Nanobody variants against an LprI-like domain

We start with a nanobody of 125 residues, modelled with all three of its CDR loops resting on a helical face of its target. That target is a lysozyme inhibitor LprI-like N-terminal domain-containing protein from Pseudomonadaceae, and the sequence here may be just one domain of it.

The target: MKHPLLTIALMTAIAPFAVARNDSPAYSQCMQTAQSTLDMNNCNGAEIERQDARLNSAYKKAIAALEPAQQTQLRDAQRLWIKYRDANCKLYFSLTGGTIDQLNGAGCVLDMTKARADELLKLSEPA

The starting design: EVQLVESGGGVVQPGRSLRLSCAASGFLFRFYAMHWVRQAPGKGLEWIGNIRFQGKTNYNPSLKSLVTISRDDSTNTLYLQMNSLRAEDTAIYYCARDMLINDDDDNDLDLLDSWGKGTLVTVSS

The two are predicted to dock like this:
């Protein structure tokens, strides 16, 4: 292993999520060539953008399929989820005091956004 | 608590430029799409544009040549640059946070979950 710290950090941050979720080929390829915290943050940023687009699309589909009272319930739940994501991920941005916190914080945002998109897609499907 | 505070409004002569600021706090600013919206006297809300995560922008086509939105994530500050101001640009200008982080073509104002109190711009000779 020629980049053990980057690989270990990437493996520990991604490996549990890769088993439970598919990373995009672009994200995996970006992280493979990353050589700095800046490179890795740029990879996370690009993937967050992709997963946020998926989340927004899933949310719009779910809203469009719901009656007005249920639309209100989903909108309220989504607002609470956003607050929870921010509070949860804010912890990781300061957890160790080291430079890894920026990677773990962004990773938290990515992972929670990806998982929420999956949840909202399931809401739009038959049980 | 989410807070959005606009500043930089005032009286300005036609043809001049003006930059508005929006100071954000209480949330992870860099990960949210941020919007500018204005309301002229006696009119409805008019969406100006947004800036998304990573700095990508989308503008109201009728205002695109007159405005530029930017953000500084290191200071949690959103900016609106307005050029060649006209009397019709007299309005209260609001910044707002998008409930959904990165919705490319959605200017649905119902999705903006946090708003500032606005700053008044008056274009008058």
């Amino acid at each position: 292993m020629k980049h053990p710290l980057l690989t270990i950090a990437l493996m520990t941050a991604i490996a549990p999520f890769a088993v439970a979720r598919n990373d995009s080929p672009a994200y995996s390829q970006c992280m493979q060539t990353a050589q700095s915290t800046l490179d890795m943050n740029n990879c996370n940023g690009a993937e967050i953008e992709r997963q946020d687009a998926r989340l927004n699309s899933a949310y719009k589909k779910a809203i469009a399929a719901l009656e007005p009272a249920q639309q209100t319930q989903l909108r309220d739940a989504q607002r609470l989820w956003i607050k929870y994501r921010d509070a949860n991920c804010k912890l990781y941005f300061s957890l160790t005091g080291g430079t890894i916190d920026q990677l773990n914080g962004a990773g938290c945002v990515l992972d929670m956004t990806k998982a929420r998109a999956d949840e909202l897609l399931k809401l739009s499907e038959p049980a | 608590e989410v807070q959005l505070v606009e500043s930089g409004g005032g009286v300005v002569q036609p043809g001049r430029s003006l930059r508005l600021s929006c100071a954000a706090s209480g949330f992870l600013f860099r990960f949210y799409a941020m919007h500018w919206v204005r309301q002229a006297p006696g009119k409805g809300l008019e969406w100006i544009g947004n800036i998304r995560f990573q700095g990508k922008t989308n503008y109201n086509p009728s205002l695109k040549s007159l405005v530029t939105i930017s953000r500084d994530d290191s200071t949690n500050t959103l900016y609106l640059q307005m050029n060649s101001l006209r009397a019709e640009d007299t309005a209260i200008y609001y910044c707002a946070r998008d409930m959904l982080i990165n919705d490319d073509d959605d200017n649905d104002l119902d999705l903006l979950d946090s708003w500032g109190k606005g700053t008044l711009v008056t274009v008058s000779s």

Every structure, and every verdict on whether an edit helps, harms or preserves binding, is computed rather than measured. Residues are numbered sequentially along each chain, without an antibody numbering scheme.

In the binder's CDR1, Leu28, Phe31 and Tyr32 together cover target Ile48, Ile82, Asp86, Phe93 and Val109. In CDR2, Phe53 lies over target Gly45, Ile48 and Glu49, while Lys56 forms a salt bridge with that glutamate. In CDR3, the stretch from Met99 to Asn102 meets target Asp52, Asn56, Arg79, Ile82 and Arg85. Each candidate is built from the best design so far, which we call the working design, and is compared with it.

The first candidate is L111S, in CDR3, where the leucine has no stable contact with the target. It scores about level with the working design and is not kept. The serine finds no partner either, which probably explains why trading a hydrophobic side chain for a small polar one matters so little.

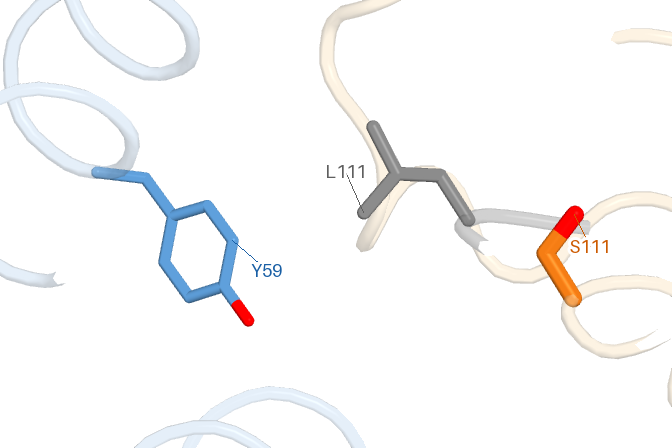
L111S with target Tyr59, showing the old side chain in gray, the new one in orange and the target in blue. These views use one predicted model apiece and draw its polar contacts as dashes; the text goes by what most predictions agree on, which may be fewer bonds.

Next come F27R, L100Q, N102H and L111V together. Binder Phe27 grazes target Asp86, Leu100 rests against target Asn56, Asn102 touches target Asp52 and makes a backbone hydrogen bond to it, and Leu111 has no lasting contact. This candidate is a poorer predicted binder. It cannot be placed on the target with confidence, so we have no new contacts to read. Disturbing positions 100 and 102 is a plausible cause, but the four edits cannot be separated.

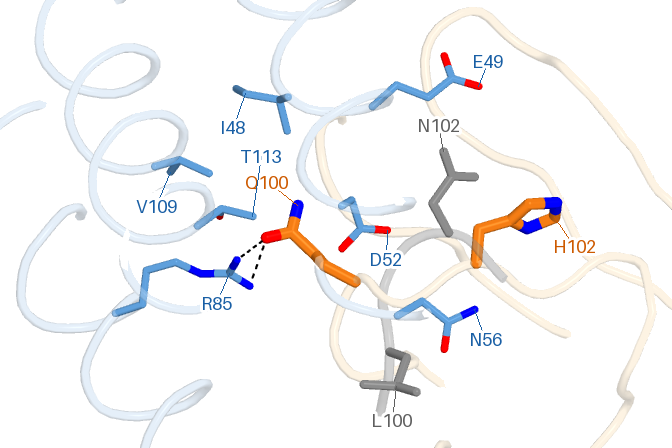
L100Q and N102H, with target residues including Asp52, Asn56 and Arg85.

Now take I101V. The binder's isoleucine sits against target Asp52 and Arg85, with a backbone hydrogen bond to the aspartate. The score is essentially unchanged, and the isoleucine stays. Valine still touches Asp52, though without the hydrogen bond or the Arg85 contact, so a slightly smaller branched side chain seems to be tolerated.

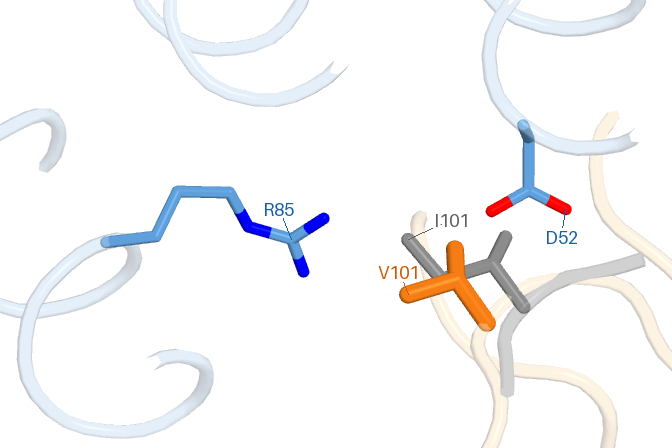
I101V beside target Asp52 and Arg85.

Another candidate combines F31G, F53H, D106W and D110E. Binder Phe31 contacts target Ile48, Phe93 and Val109, and Phe53 covers target Gly45, Ile48 and Glu49. In CDR3, Asp106 has no consistent partner and Asp110 only brushes target Arg79. The combination scores below the working design and yields no reliable pose. Losing both phenyl rings probably costs hydrophobic burial, although no one edit can be blamed.

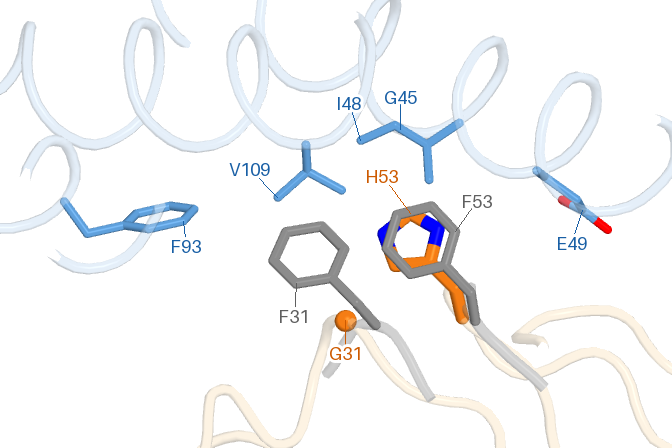
F53H and F31G, with target Gly45, Ile48, Glu49, Phe93 and Val109.

What about F31M alone? It replaces the ring lying on target Ile48, Phe93 and Val109 with a flexible side chain that is still hydrophobic. The result is inferior by the score, and its position on the target is uncertain. We can infer that hydrophobicity is not enough here, and that this patch may prefer a flat, rigid ring.

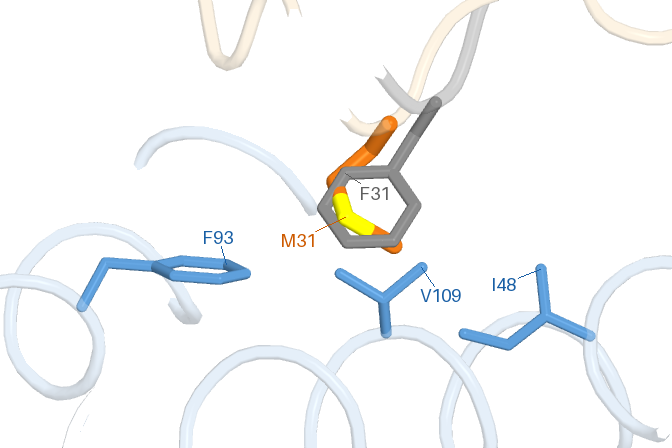
F31M with target Ile48, Phe93 and Val109.

The next set is F31G, Y32L, F53M and D103N. The two phenylalanines have the contacts we just saw. Binder Tyr32 lies against target Ile82 and Asp86, hydrogen bonding to the latter, and binder Asp103 just reaches target Asn56. Predicted binding is poorer, and no trustworthy complex emerges. Three aromatic side chains leave the interface at once, which is a likely cause, but we cannot apportion the loss.

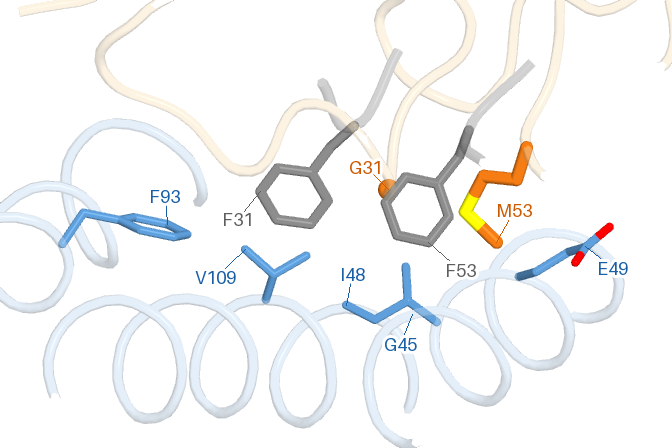
F53M and F31G, shown with target Gly45, Ile48, Glu49, Phe93 and Val109.

Now consider D103P, at the CDR3 aspartate that grazes target Asn56. This candidate scores above the working design and takes its place. Proline makes the same glancing contact, and binder Ile101 loses its packing against target Arg85, so the contacts do not explain the gain. Proline may steady the loop, or removing a negative charge may help near an acidic stretch of the target.

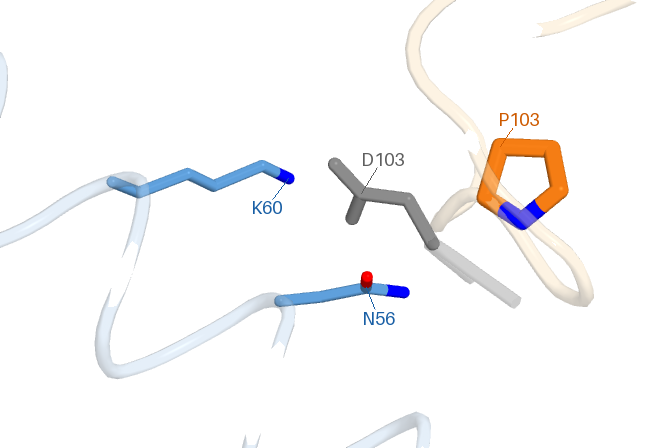
D103P with target Asn56 and Lys60.

With Pro103 in place, we come to R97Y. This arginine, at the base of CDR3, lightly touches target Ile82 and Asp86. By the score, the candidate is inferior. The tyrosine makes no stable target contact. Perhaps the arginine offers a useful positive charge near Asp86, or supports the shape of its own loop.

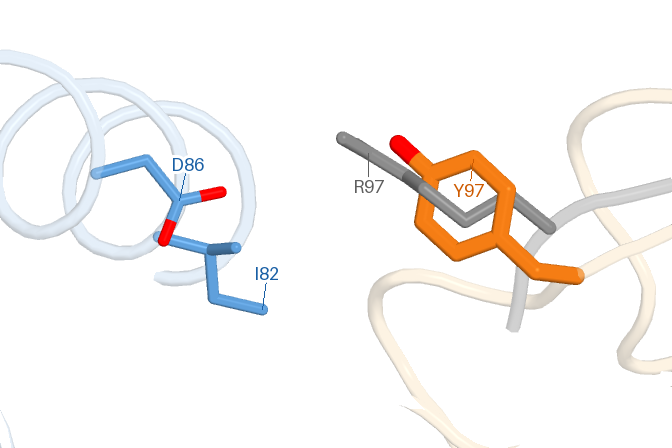
R97Y with target Ile82 and Asp86.

Over in CDR2, Q54H replaces a glutamine that hydrogen bonds to target Glu49. It gives a poorer predicted binder. Yet the histidine keeps a hydrogen bond to Glu49 and adds packing against it, while binder Ile101 regains its contact with target Arg85. These contacts leave the decline unexplained.

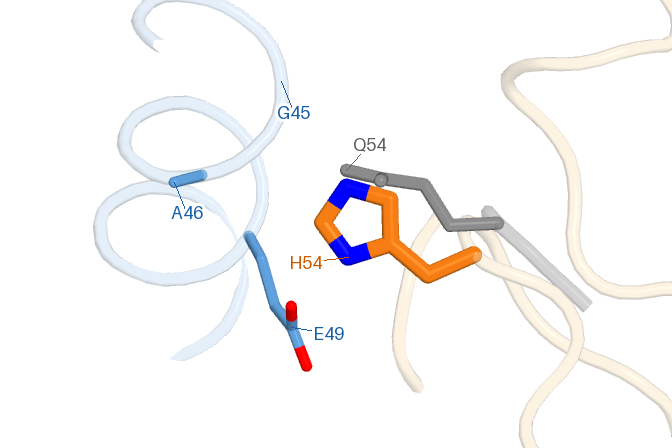
Q54H with target Gly45, Ala46 and Glu49.

Next door, F53N changes the ring that covers target Gly45, Ile48 and Glu49. The candidate scores below the working design. Asparagine only skims those same residues. A glycine leaves a shallow hollow on a helix, and a broad ring probably fills it better than a short polar side chain can.

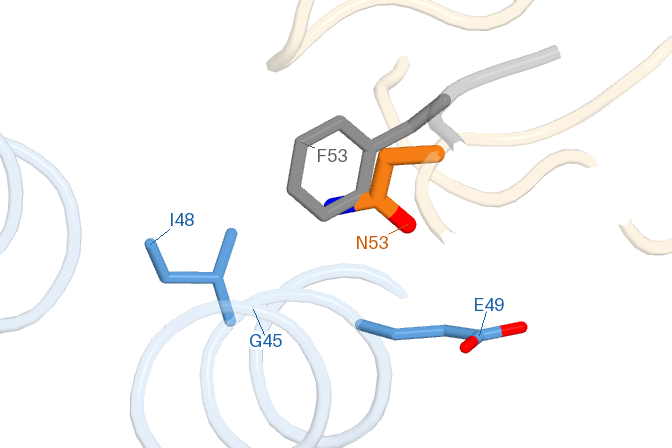
F53N with target Gly45, Ile48 and Glu49.

Then we have L28N, R30Q, F31S and P103N. In the working design, Leu28 lies against target Asp86, Lys90 and Phe93, and Phe31 against target Phe93, Ala106 and Val109. Binder Arg30 brushes target Phe93, Gln102 and Ala106, and Pro103 grazes target Asn56. This is a far poorer predicted binder, with no dependable pose. The likeliest reading is that small polar residues cannot replace CDR1's hydrophobic cover over target Phe93, though losing the proline or the arginine may contribute.

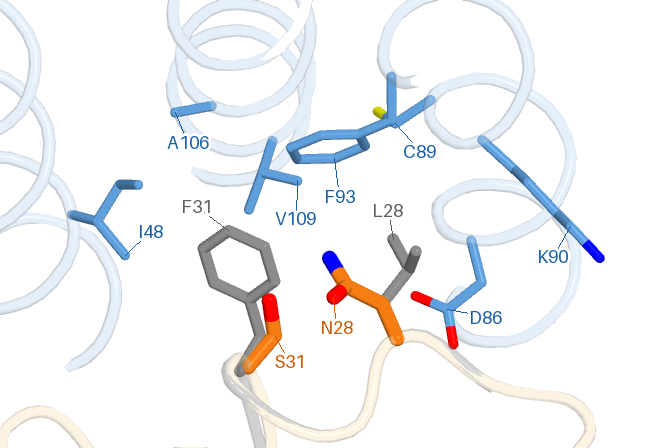
L28N and F31S, with the variant laid onto the earlier design's pose, among target residues including Asp86, Lys90, Phe93 and Val109.

Q54R brings us back to the binder glutamine that hydrogen bonds to target Glu49. It is superior by the score and joins Pro103 in the working design. The arginine forms a salt bridge with Glu49 and lies along target Gly45, Ala46 and Glu49, and binder Ile101 again contacts target Arg85. Histidine also restored that Ile101 contact yet scored lower, so the benefit more likely comes from arginine's reach and positive charge.

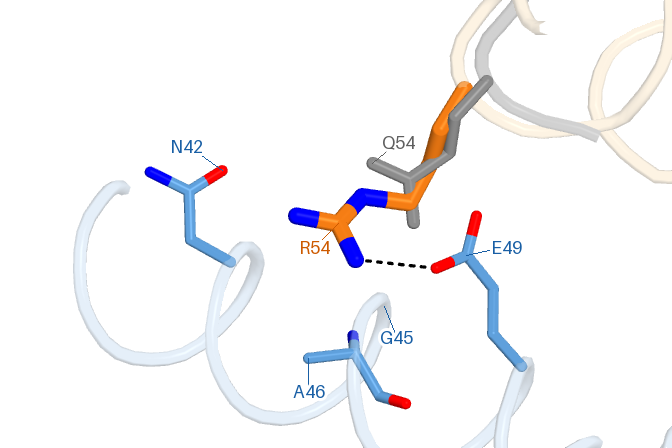
Q54R with target Asn42, Gly45, Ala46 and Glu49.

In CDR3, N107H changes an asparagine with no lasting target contact. The two designs score about the same, so the edit is left behind. Histidine does not engage the target either, as we might expect of a position outside the interface.

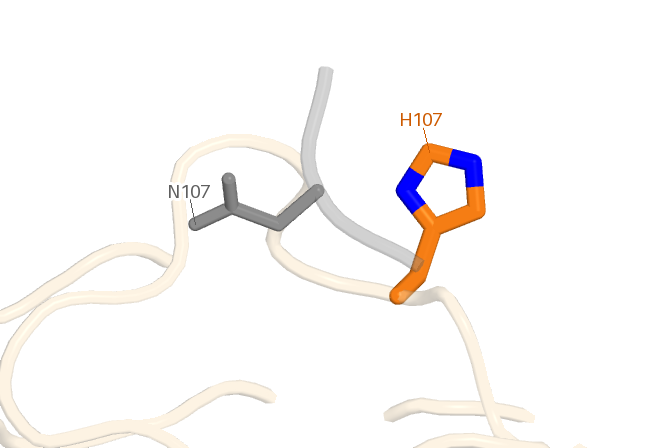
N107H, with the old binder laid onto the new pose and no target residue close enough to draw.

One residue along is D108Q, where the aspartate likewise has no regular partner on the target. This one scores below the working design. The glutamine brushes target Lys60, binder Met99 gains contact with target Gln78, and binder Ile101 gains a backbone hydrogen bond to target Asp52. None of that accounts for the result, though the aspartate might matter through loop shape or longer-range charge attraction.

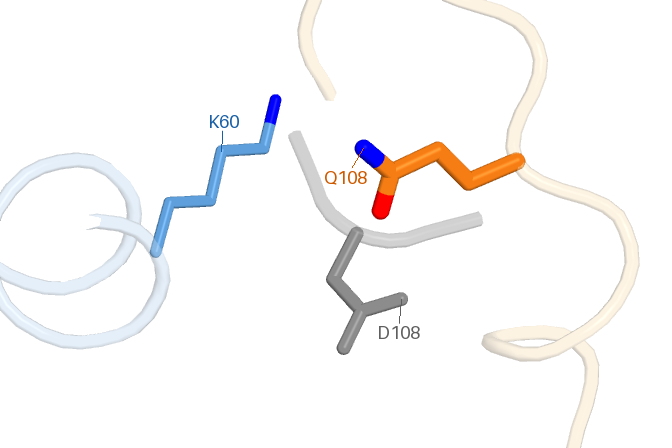
D108Q with target Lys60, the old binder laid onto the new pose.

Now I101K, replacing the binder isoleucine that rests on target Asp52 and Arg85. The candidate is inferior by the score. Lysine still touches Arg85, but this brings two positive charges close together. Binder Asn102 also loses its backbone hydrogen bond to Asp52, although binder Phe31 gains contact with target Ile48. Since valine was tolerated here earlier, charge repulsion is a likely cause.

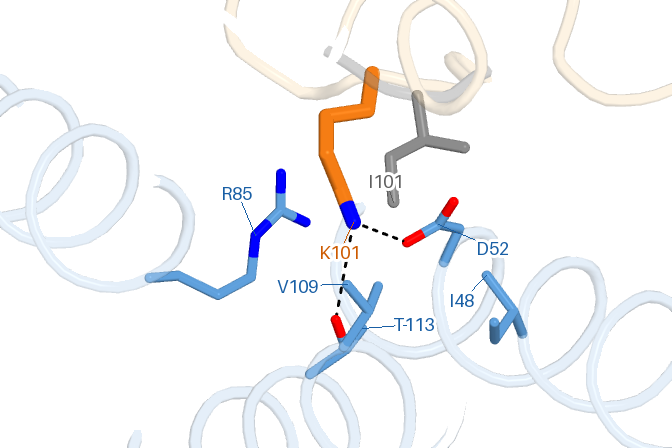
I101K among target Ile48, Asp52, Arg85, Val109 and Thr113.

Another candidate combines F31Y, L100F, N102S and N107D. In the working design, Phe31 lies on target Phe93 and Val109, Leu100 now only grazes target Asn56, Asn102 makes its backbone hydrogen bond to target Asp52, and Asn107 has no stable contact. The candidate scores far above the working design, and all four edits are carried forward.

Binder Tyr31 keeps the ring's contacts, Ser102 keeps the backbone hydrogen bond, and Asp107 remains unengaged. The conspicuous change is Phe100, which settles against target Asp52, Leu55, Asn56 and Tyr59. Elsewhere in the binder, Met99 trades target Arg79 for Gln78, Ile101 gains a backbone hydrogen bond to target Asp52, and Arg54 loses contact with target Ala46. Broader packing at position 100 is a plausible explanation, but no candidate isolates it, so the credit belongs to the set.

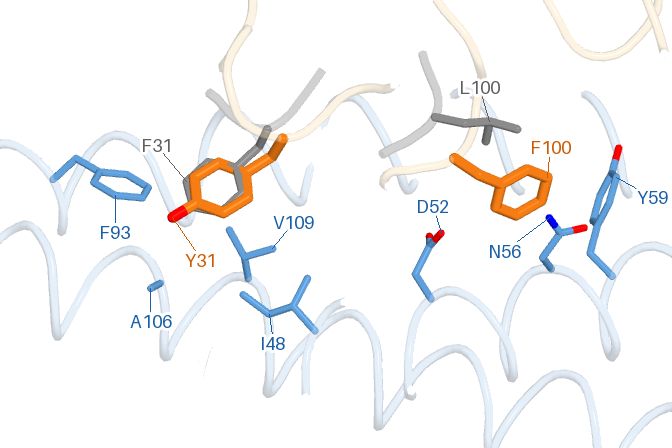
F31Y and L100F, with target residues including Asp52, Asn56, Tyr59, Phe93 and Val109.

That makes the best design of the series the one carrying F31Y, Q54R, L100F, N102S, D103P and N107D. It is a far better predicted binder than the start, and its interface is modelled with confidence.

Its sequence: EVQLVESGGGVVQPGRSLRLSCAASGFLFRYYAMHWVRQAPGKGLEWIGNIRFRGKTNYNPSLKSLVTISRDDSTNTLYLQMNSLRAEDTAIYYCARDMFISPDDDDDLDLLDSWGKGTLVTVSS

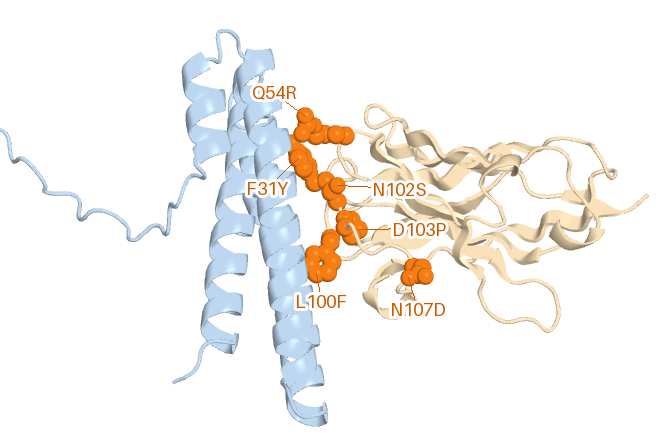
The whole final complex, with the target in pale blue, the binder in pale orange and the side chains that differ from the start as orange spheres.

So what does this target want from a binder? In CDR1, the predictions favor an aromatic ring at position 31 over target Phe93 and Val109. Binder Leu28 and Tyr32 extend that cover to target Ile82, Asp86 and Lys90, though neither was changed alone. In CDR2, they favor phenylalanine at 53 over target Gly45 and Ile48, and arginine at 54, which joins binder Lys56 in pairing with target Glu49.

In CDR3, they favor proline at 103, keeping Arg97 and Asp108, and a branched hydrophobic residue at 101. The best design also lays Met99 and Phe100 against target Tyr59, makes backbone hydrogen bonds from positions 101 and 102 to target Asp52, and pairs binder Asp105 with target Lys60. Positions 107 and 111 appear more forgiving. The things to avoid, by these predictions, are giving up the rings at 31 and 53, putting histidine at 54, and placing a positive charge at 101 beside target Arg85.